# Mutating a minibinder against a DUF2019 domain protein

The target was a DUF2019 domain-containing protein from Hyphomicrobiales.

Target sequence: MRQYGIPCTVKRNLSRLSDEALRDLFEHLAIRQGDAWVLGDPETVPRYTKLYFEIVDVVTELQSRPGDQRRVLIPLLEHENWQVRLKTATNVFALVPEQARRTLQWLSETGAAPVFFEAGSFLGAVDDGMYVPT

Starting minibinder: NLKRIWEVLERFMLRLYRDIFEENARIPYNAESYENMKQQVIDRAKSPEFRAALSAALREAGATPEEIEAALRFFQQFAEILFDILASYLQ

In silico complex, binder last:
């Protein structure tokens, strides 16, 4: 729990969760992140950002496990929720770059804001050499 | 032409971040410089010069005045969010 101005250091105990439980948590967080977007609402930025870093924590735990267990996320590339597709594709890009690119391209052409914009920006950063996914 | 409008937004967003990172390339990376760069992104996206340039590019892409206004609001709101995302990639 985070208090005002001081980060709460109580972490979710992600290390005790199975790969599948982490995948389910990732899916849940991504759905909530997509729902947090409300254009013009000043609370969108802190809510979206908080969920972004919660997702980073889950993905980091999966990546740290032997063999890089982010692979359990790969089936989510075809999830019905577009935010889930987006977060999956950016986080598994290094593992399945051609499949992730196809998903991001589709999102950039088909998705609603902000999904298509983040997808397009990610591809642009990769293509421009600004970011090399790992 | 919605695709063209969003291509303009993407181009402006990536250029904004590249400019900020290049302008700060010689400053040691720490919590203070991170927040300063984030504030620079926010301030530049709000600047009249930047807004005028983005508006002109959006108009050339076929955006209506209403679409331009919505795109400017989107850009400003998302630029702060995307800074945190892109900065995490560059670490």
């Amino acid at each position: 729990m985070r208090q005002y101005g001081i980060p709460c250091t109580v972490k979710r105990n992600l290390s005790r969760l199975s790969d599948e439980a982490l995948r389910d948590l990732f899916e849940h967080l991504a759905i909530r992140q997509g729902d947090a977007w409300v254009l013009g609402d000043p609370e969108t930025v802190p809510r979206y950002t908080k969920l972004y870093f919660e997702i980073v924590d889950v993905v980091t735990e999966l990546q740290s496990r032997p063999g890089d267990q982010r692979r359990v996320l790969i089936p989510l590339l075809e999830h019905e929720n577009w935010q889930v597709r987006l977060k999956t594709a950016t986080n598994v890009f290094a593992l399945v770059p051609e499949q992730a690119r196809r998903t991001l391209q589709w999102l950039s052409e088909t998705g609603a804001a902000p999904v298509f914009f983040e997808a397009g920006s990610f591809l642009g950063a990769v293509d421009d050499g600004m970011y090399v996914p790992t | 032409n919605l695709k063209r409008i969003w291509e303009v937004l993407e181009r402006f967003m990536l250029r904004l971040y590249r400019d900020i990172f290049e302008e700060n390339a010689r400053i040691p990376y720490n919590a203070e410089s991170y927040e300063n760069m984030k504030q620079q992104v926010i301030d530049r996206a709000k600047s009249p010069e930047f807004r005028a340039a983005l508006s002109a590019a959006l108009r050339e892409a076929g955006a209506t005045p209403e679409e331009i206004e919505a795109a400017l609001r989107f850009f400003q709101q998302f630029a702060e969010i995307l800074f945190d995302i892109l900065a995490s990639y560059l670490q």

All structures and effects on binding described here were computed, and none was tested by experiment.

## R73Y

The starting design served as the first reference. Its R73, in helix 4, only grazed target L39, and this variant replaced it with tyrosine. The mutation was predicted to be damaging. No reliable binding pose emerged, and such a marginal original contact did little to explain the loss.

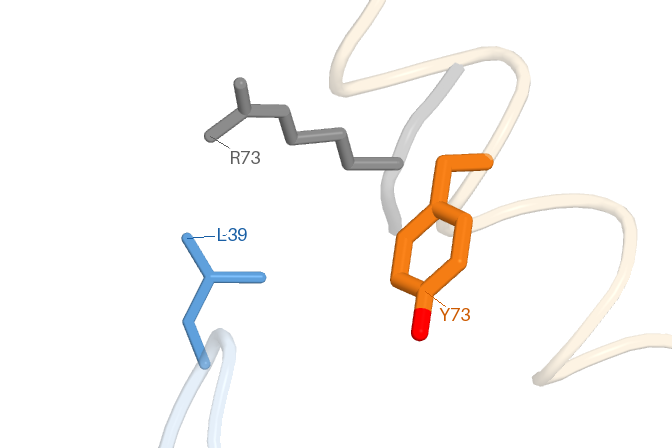
R73Y beside target L39, with the old side chain in gray, the new one in orange and target residues in blue. Dashes in these pictures mark polar contacts in a single prediction; a bond that most other predictions lack is treated as absent in the text.

## Q77M and D84E

Binder Q77 lay against target W37, L39 and T44 and hydrogen-bonded to the backbone of V38 and G40, while binder D84 touched target F53. Changing them to methionine and glutamate gave a variant that was inferior by the score. Its placement was uncertain. Methionine cannot reproduce an amide's hydrogen bonds, a plausible cost, although the longer acid at 84 may also have contributed.

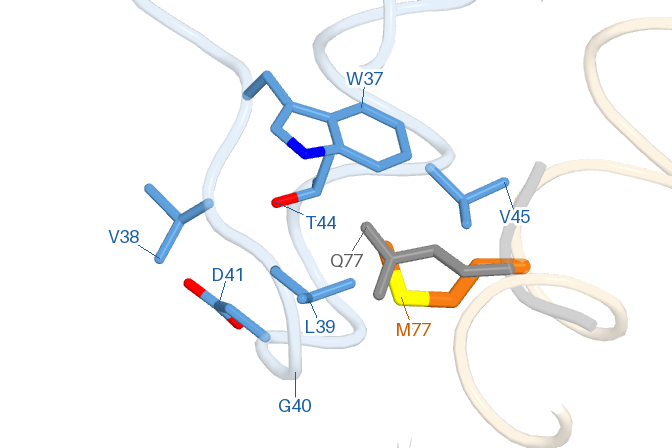
Q77M among target W37, V38, L39, G40 and T44.

## F74S and I85V

Two helix 4 side chains became smaller: F74, which nestled among target W37, A113, P114 and F117, and I85, which rested on target Y52. The pair was predicted to be severely damaging, and the complex could not be modeled with confidence. Both mutations removed nonpolar surface, so lost packing was a likely cause, though their shares could not be separated.

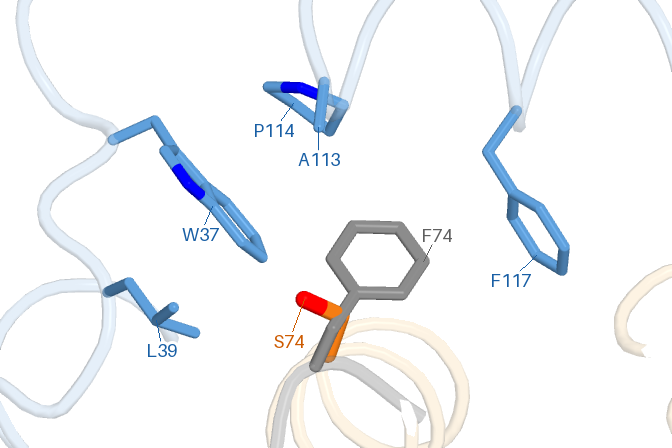
F74S overlaid on the reference pose, with target W37, L39, A113, P114 and F117.

## F78Q

One turn along from F74, binder F78 contacted target W37, P114, F117 and E118. Glutamine in its place was predicted to be advantageous, and the variant became the reference.

Q78 stayed against target W37 and F117 and added a hydrogen bond to W37. Nearby, binder L82 gained contact with target F117 and E118, and binder F74 with target L39, while binder Q77 and I81 lost their packing against W37. The slimmer, polar side chain may have let the helix settle differently while offering a partner to the tryptophan.

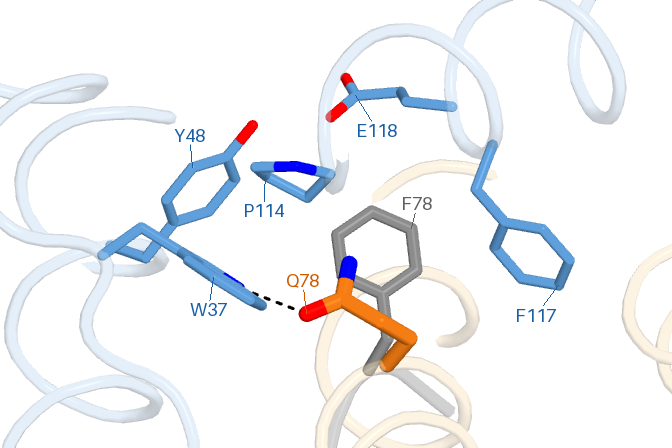
F78Q with target W37, Y48, P114, F117 and E118.

## W6T, M13L and Y89Q

In helix 1 of the new reference, W6 touched target F116 and M13 touched target F117. Near the end of helix 4, Y89 lay against target F122 and Y131. Mutating all three left the variant far inferior by the score, with no dependable pose. Trading two aromatic rings for smaller polar groups probably cost packing, but no single mutation could be blamed.

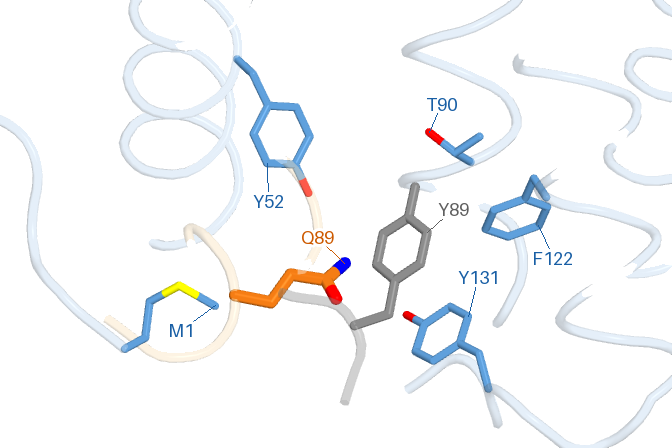
Y89Q superimposed on the reference pose, near target Y52, T90, F122 and Y131.

## I81D, D84Q and Y89V

These mutations ran along helix 4, where I81 met target V45 and Y48, D84 now met target T49, and Y89 met target F122 and Y131. Together they were predicted to be highly damaging. The modeling found no convincing arrangement. Aspartate at 81 would bring a charge onto a largely nonpolar patch, and valine at 89 would have much less reach than tyrosine; either could have hurt.

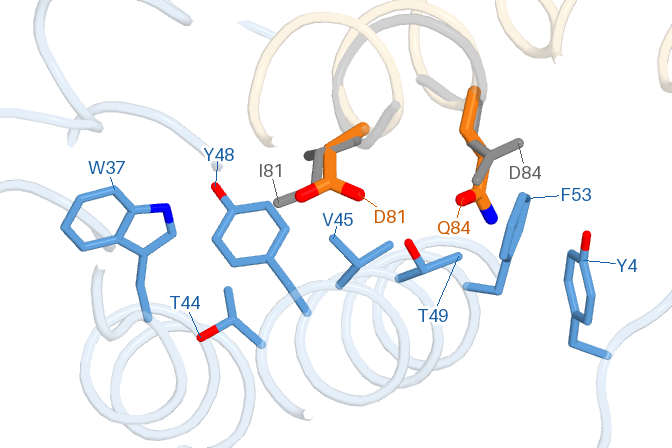
I81D and D84Q laid onto the reference pose, with target V45, Y48, T49 and F53.

## M13S

Here the only mutation was to binder M13, which leaned on the ring of target F117. By the score, serine was inferior. The new contacts could not be established, but a short hydroxyl side chain would probably cover that ring less well than a longer, hydrophobic one.

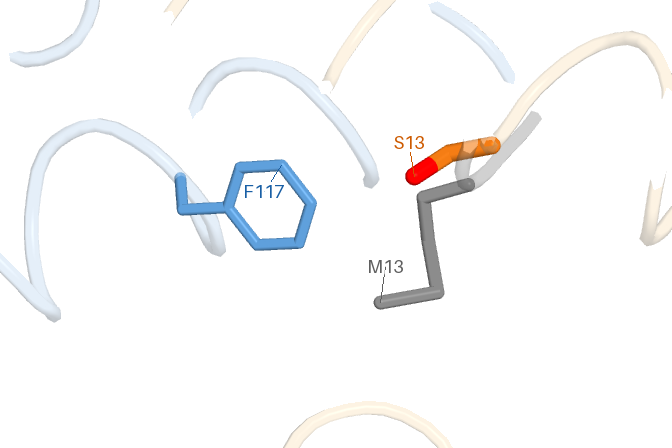
M13S overlaid on the reference pose beside target F117.

## Q77N and Y89F

Binder Q77, which hydrogen-bonded to the target backbone at V38 and G40 and touched T44, was shortened by one methylene. Binder Y89, against target F122 and Y131, lost its hydroxyl. The combination was predicted to be strongly damaging and yielded no trustworthy pose. Asparagine may have fallen short of the backbone, or the tyrosine hydroxyl may have mattered more than its contacts suggested. Similar chemistry did not guarantee a similar result.

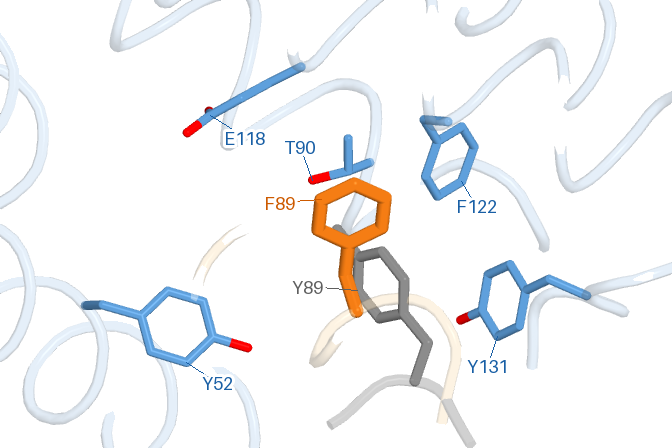
Y89F with target Y52, T90, E118, F122 and Y131.

## D84P and Q91W

Proline replaced binder D84, which touched target T49, and tryptophan replaced the terminal Q91, which had no stable partner. This variant was far superior by the score and became the reference, carrying F78Q with it.

P84 sat against target Y52 and F53, whereas W91 made no lasting contact. Binder L14 gained contact with target M130, while binder Q77 left target T44 and binder S88 lost its hydrogen bond to target Y52. Proline often disturbs a helix, but its nonpolar ring may have suited the two aromatic neighbors better than a carboxylate did. This variant alone could not assign the credit.

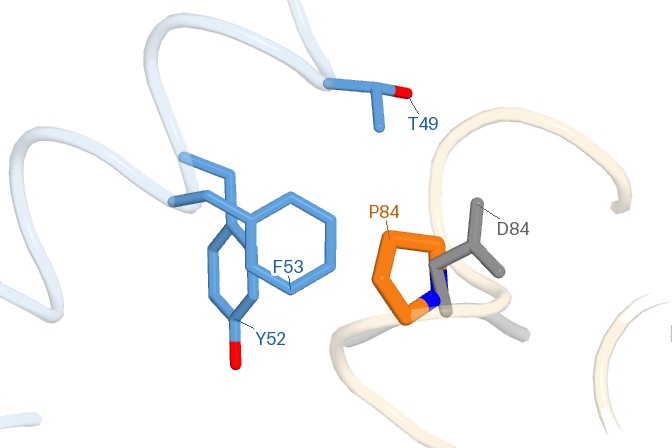
D84P next to target T49, Y52 and F53.

## W6G, M13L and Y89G

Glycine replaced both binder W6, on target F116, and binder Y89, on target F122 and Y131. Binder M13, on target F117, became leucine. The set was predicted to be very damaging, and the binder's position was left unresolved. Glycine removes side-chain packing and tends to destabilize helices, so both effects may have been at work. Any effect of M13L was obscured.

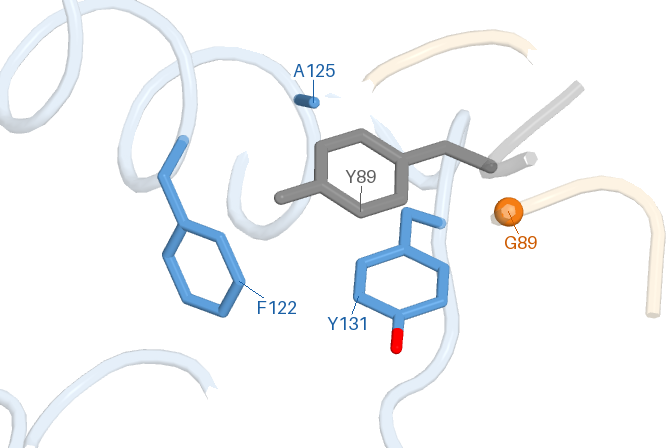
Y89G placed on the reference pose, with target F122, A125 and Y131.

## E10M, Y34I and I85K

This variant altered three binder helices. E10 had rested on target G120, Y34 had brushed target F53, and I85 had pressed against target Y52. The result was markedly inferior by the score, with no credible model of the complex. A charged lysine in place of the nonpolar contact with Y52 was one possible cause, but it was not tested alone.

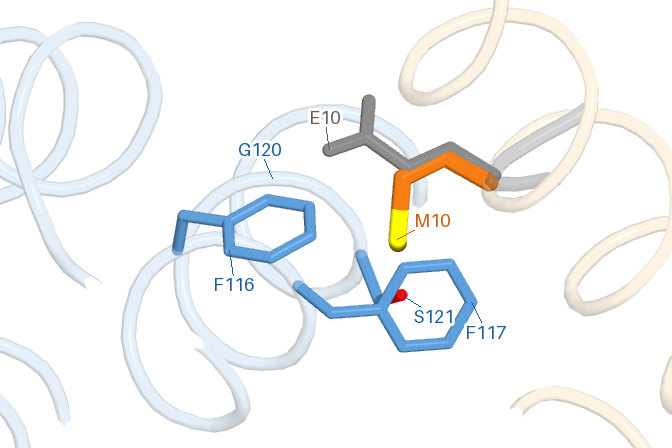
E10M superimposed on the reference pose, near target F116, F117, G120 and S121.

## W91Q

Binder W91, which had no consistent contact with the target, went back to glutamine. The reversal was predicted to be tolerated, leaving the score about level, and the reference kept W91.

Q91 likewise found no steady partner, although binder Q77 and Q78 picked up packing against target T44 and W37, respectively. Since the tryptophan was dispensable, the earlier gain from D84P and Q91W could be traced to the proline.

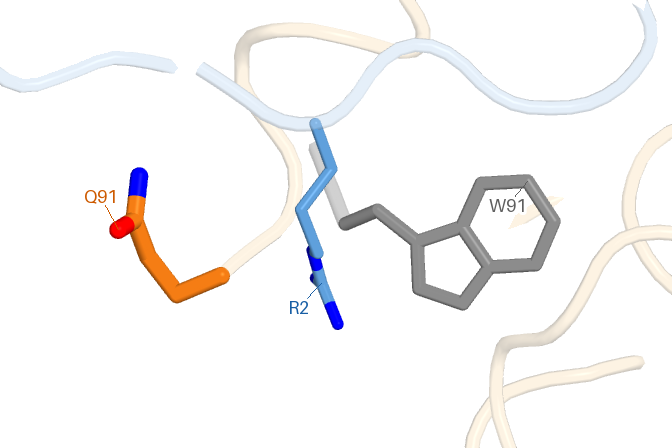
W91Q near target R2, with the reference binder laid onto the variant's pose.

## Y29H, F74Y and I85F

Binder Y29, in a loop, touched target Q3. In helix 4, F74 sat among target W37, A113, P114 and F117, and I85 met target Y52. The three mutations were predicted to be heavily damaging, and no pose was well supported. An added hydroxyl at 74 may have fitted poorly in nonpolar surroundings, or a ring at 85 may have crowded Y52. The histidine could not be ruled out either.

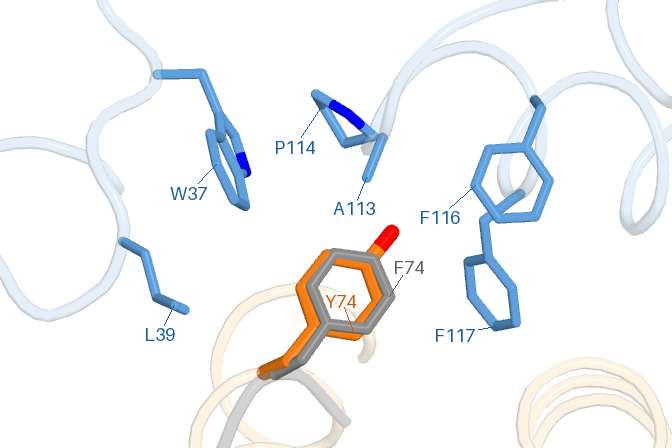
F74Y among target W37, L39, A113, P114, F116 and F117.

## I81A

Binder I81, which lay against target V45 and Y48, was trimmed to alanine. This single mutation made the variant far inferior by the score.

A81 touched target W37 and V45 but no longer reached Y48. Binder F74 also lost target W37 and P114, and binder Q77 shifted its contacts from target L39 toward G40 and D41. Isoleucine's bulk apparently both filled its own site and helped seat the neighboring helical turns.

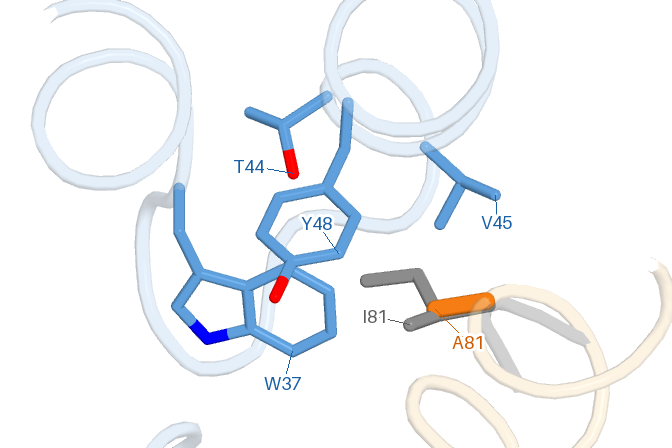
I81A with target W37, T44, V45 and Y48.

## E10L, L14S and Y29N

Before these mutations, binder E10 contacted target G120, binder L14 contacted target G124 and M130, and binder Y29 contacted target Q3. The variant was predicted to be severely damaging to binding.

L10 spread across target F116, F117 and G120, S14 hydrogen-bonded to target D128, and N29 had no persistent partner. Binder S88 also regained its hydrogen bond to target Y52. The lost packing at 14 or 29 may have outweighed these additions, since new hydrogen bonds often gain little over the bonds to water they replace.

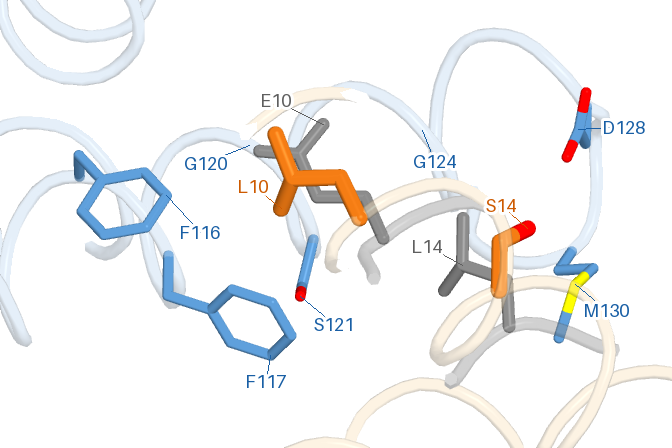
E10L and L14S with target F116, F117, G120, G124, D128 and M130.

## R18E, L82F and I85L

Binder R18 lay on target M130, binder L82 on target F117 and E118, and binder I85 on target Y52. With all three mutated, the design was inferior by the score.

E18 kept the M130 contact but sat close to the negatively charged target D128. F82 extended its contacts to target S121, and L85 stayed on Y52. Charge repulsion was the most visible liability, although the altered shapes at 82 and 85 could also have played a part.

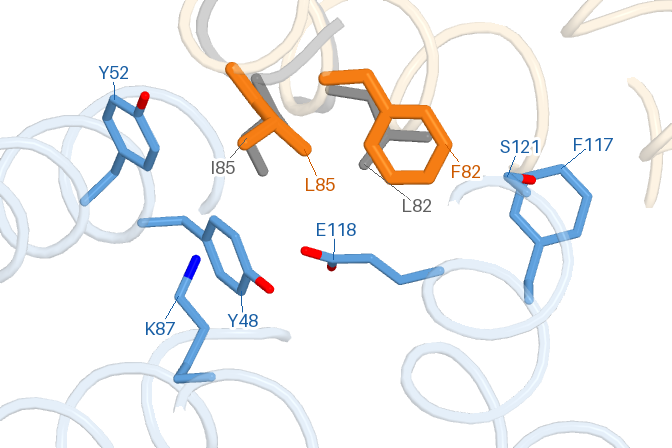
L82F and I85L with target Y48, Y52, F117, E118 and S121.

## L9N and L82N

Two binder leucines became asparagine. Both had touched target F117, and L82 also reached target E118. The exchange was predicted to be damaging. N9 remained against F117, but N82 only skimmed its former partners. Asparagine resembles leucine in shape but is polar and somewhat smaller, so the result suggested a preference for hydrophobic cover at one or both positions.

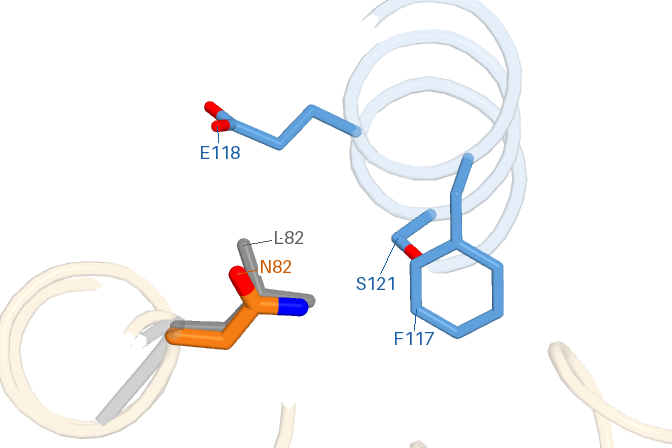
L82N beside target F117, E118 and S121.

## M13L, L86F and W91Q

Binder M13, on target F117, became leucine. L86 in helix 4 and the terminal W91, neither in steady contact with the target, became phenylalanine and glutamine. The combination was predicted to be strongly advantageous, and it became the reference.

L13 preserved the F117 contact, F86 reached target S121 and F122, and Q91 lightly brushed target Y4. Binder L14 also gained target A125. The added packing of F86 was the likeliest explanation, given that W91Q alone had been neutral, but its effect was never separated from that of M13L.

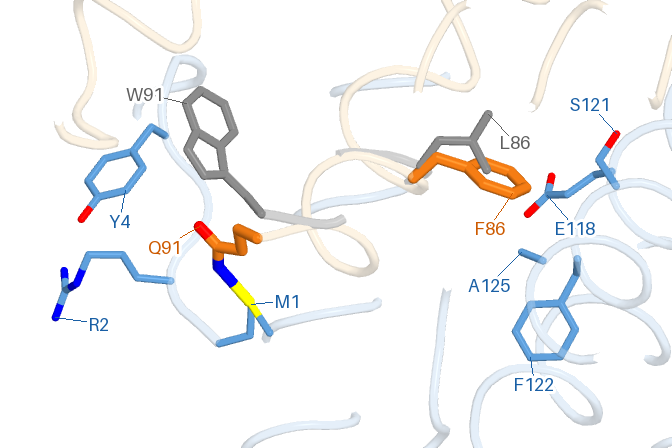
L86F and W91Q with target Y4, E118, S121, F122 and A125.

## The design with M13L, F78Q, D84P and L86F

That last variant was the best overall, far superior to the starting design by the score, and its interface was modeled with confidence. It carried M13L, F78Q, D84P and L86F, with position 91 back at glutamine.

Final sequence: NLKRIWEVLERFLLRLYRDIFEENARIPYNAESYENMKQQVIDRAKSPEFRAALSAALREAGATPEEIEAALRFFQQQAEILFPIFASYLQ

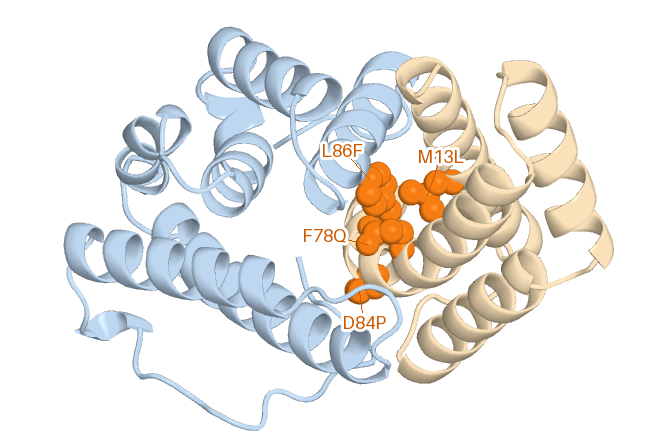
The final complex, with the target in pale blue, the binder in pale orange and side chains that differ from the start as orange spheres.

## What this target wants from a binder

The predictions favored a mostly hydrophobic face built from helices 1 and 4. Target F117 was its hub, surrounded by binder residues including L9, L13, F74, F75 and L82. Along helix 4, the preferred side chains were a bulky aliphatic one at 81 for target V45 and Y48, proline at 84 for target Y52 and F53, and isoleucine at 85 for Y52. Aromatic rings at binder 86 and 89 covered target F122, and binder L14 and L90 met target M130. Polar groups fitted near target W37 and its loop, where glutamines at binder 77 and 78 offered hydrogen bonds.

The evidence was most direct for Q78 and P84, and against alanine at 81, serine at 13 and tyrosine at 73. Position 91 accepted either glutamine or tryptophan. With less certainty, because the mutations came in groups, the predictions also argued against replacing binder F74, Q77, I85 or Y89, shrinking W6, making the interface leucines polar, or placing an acid near target D128.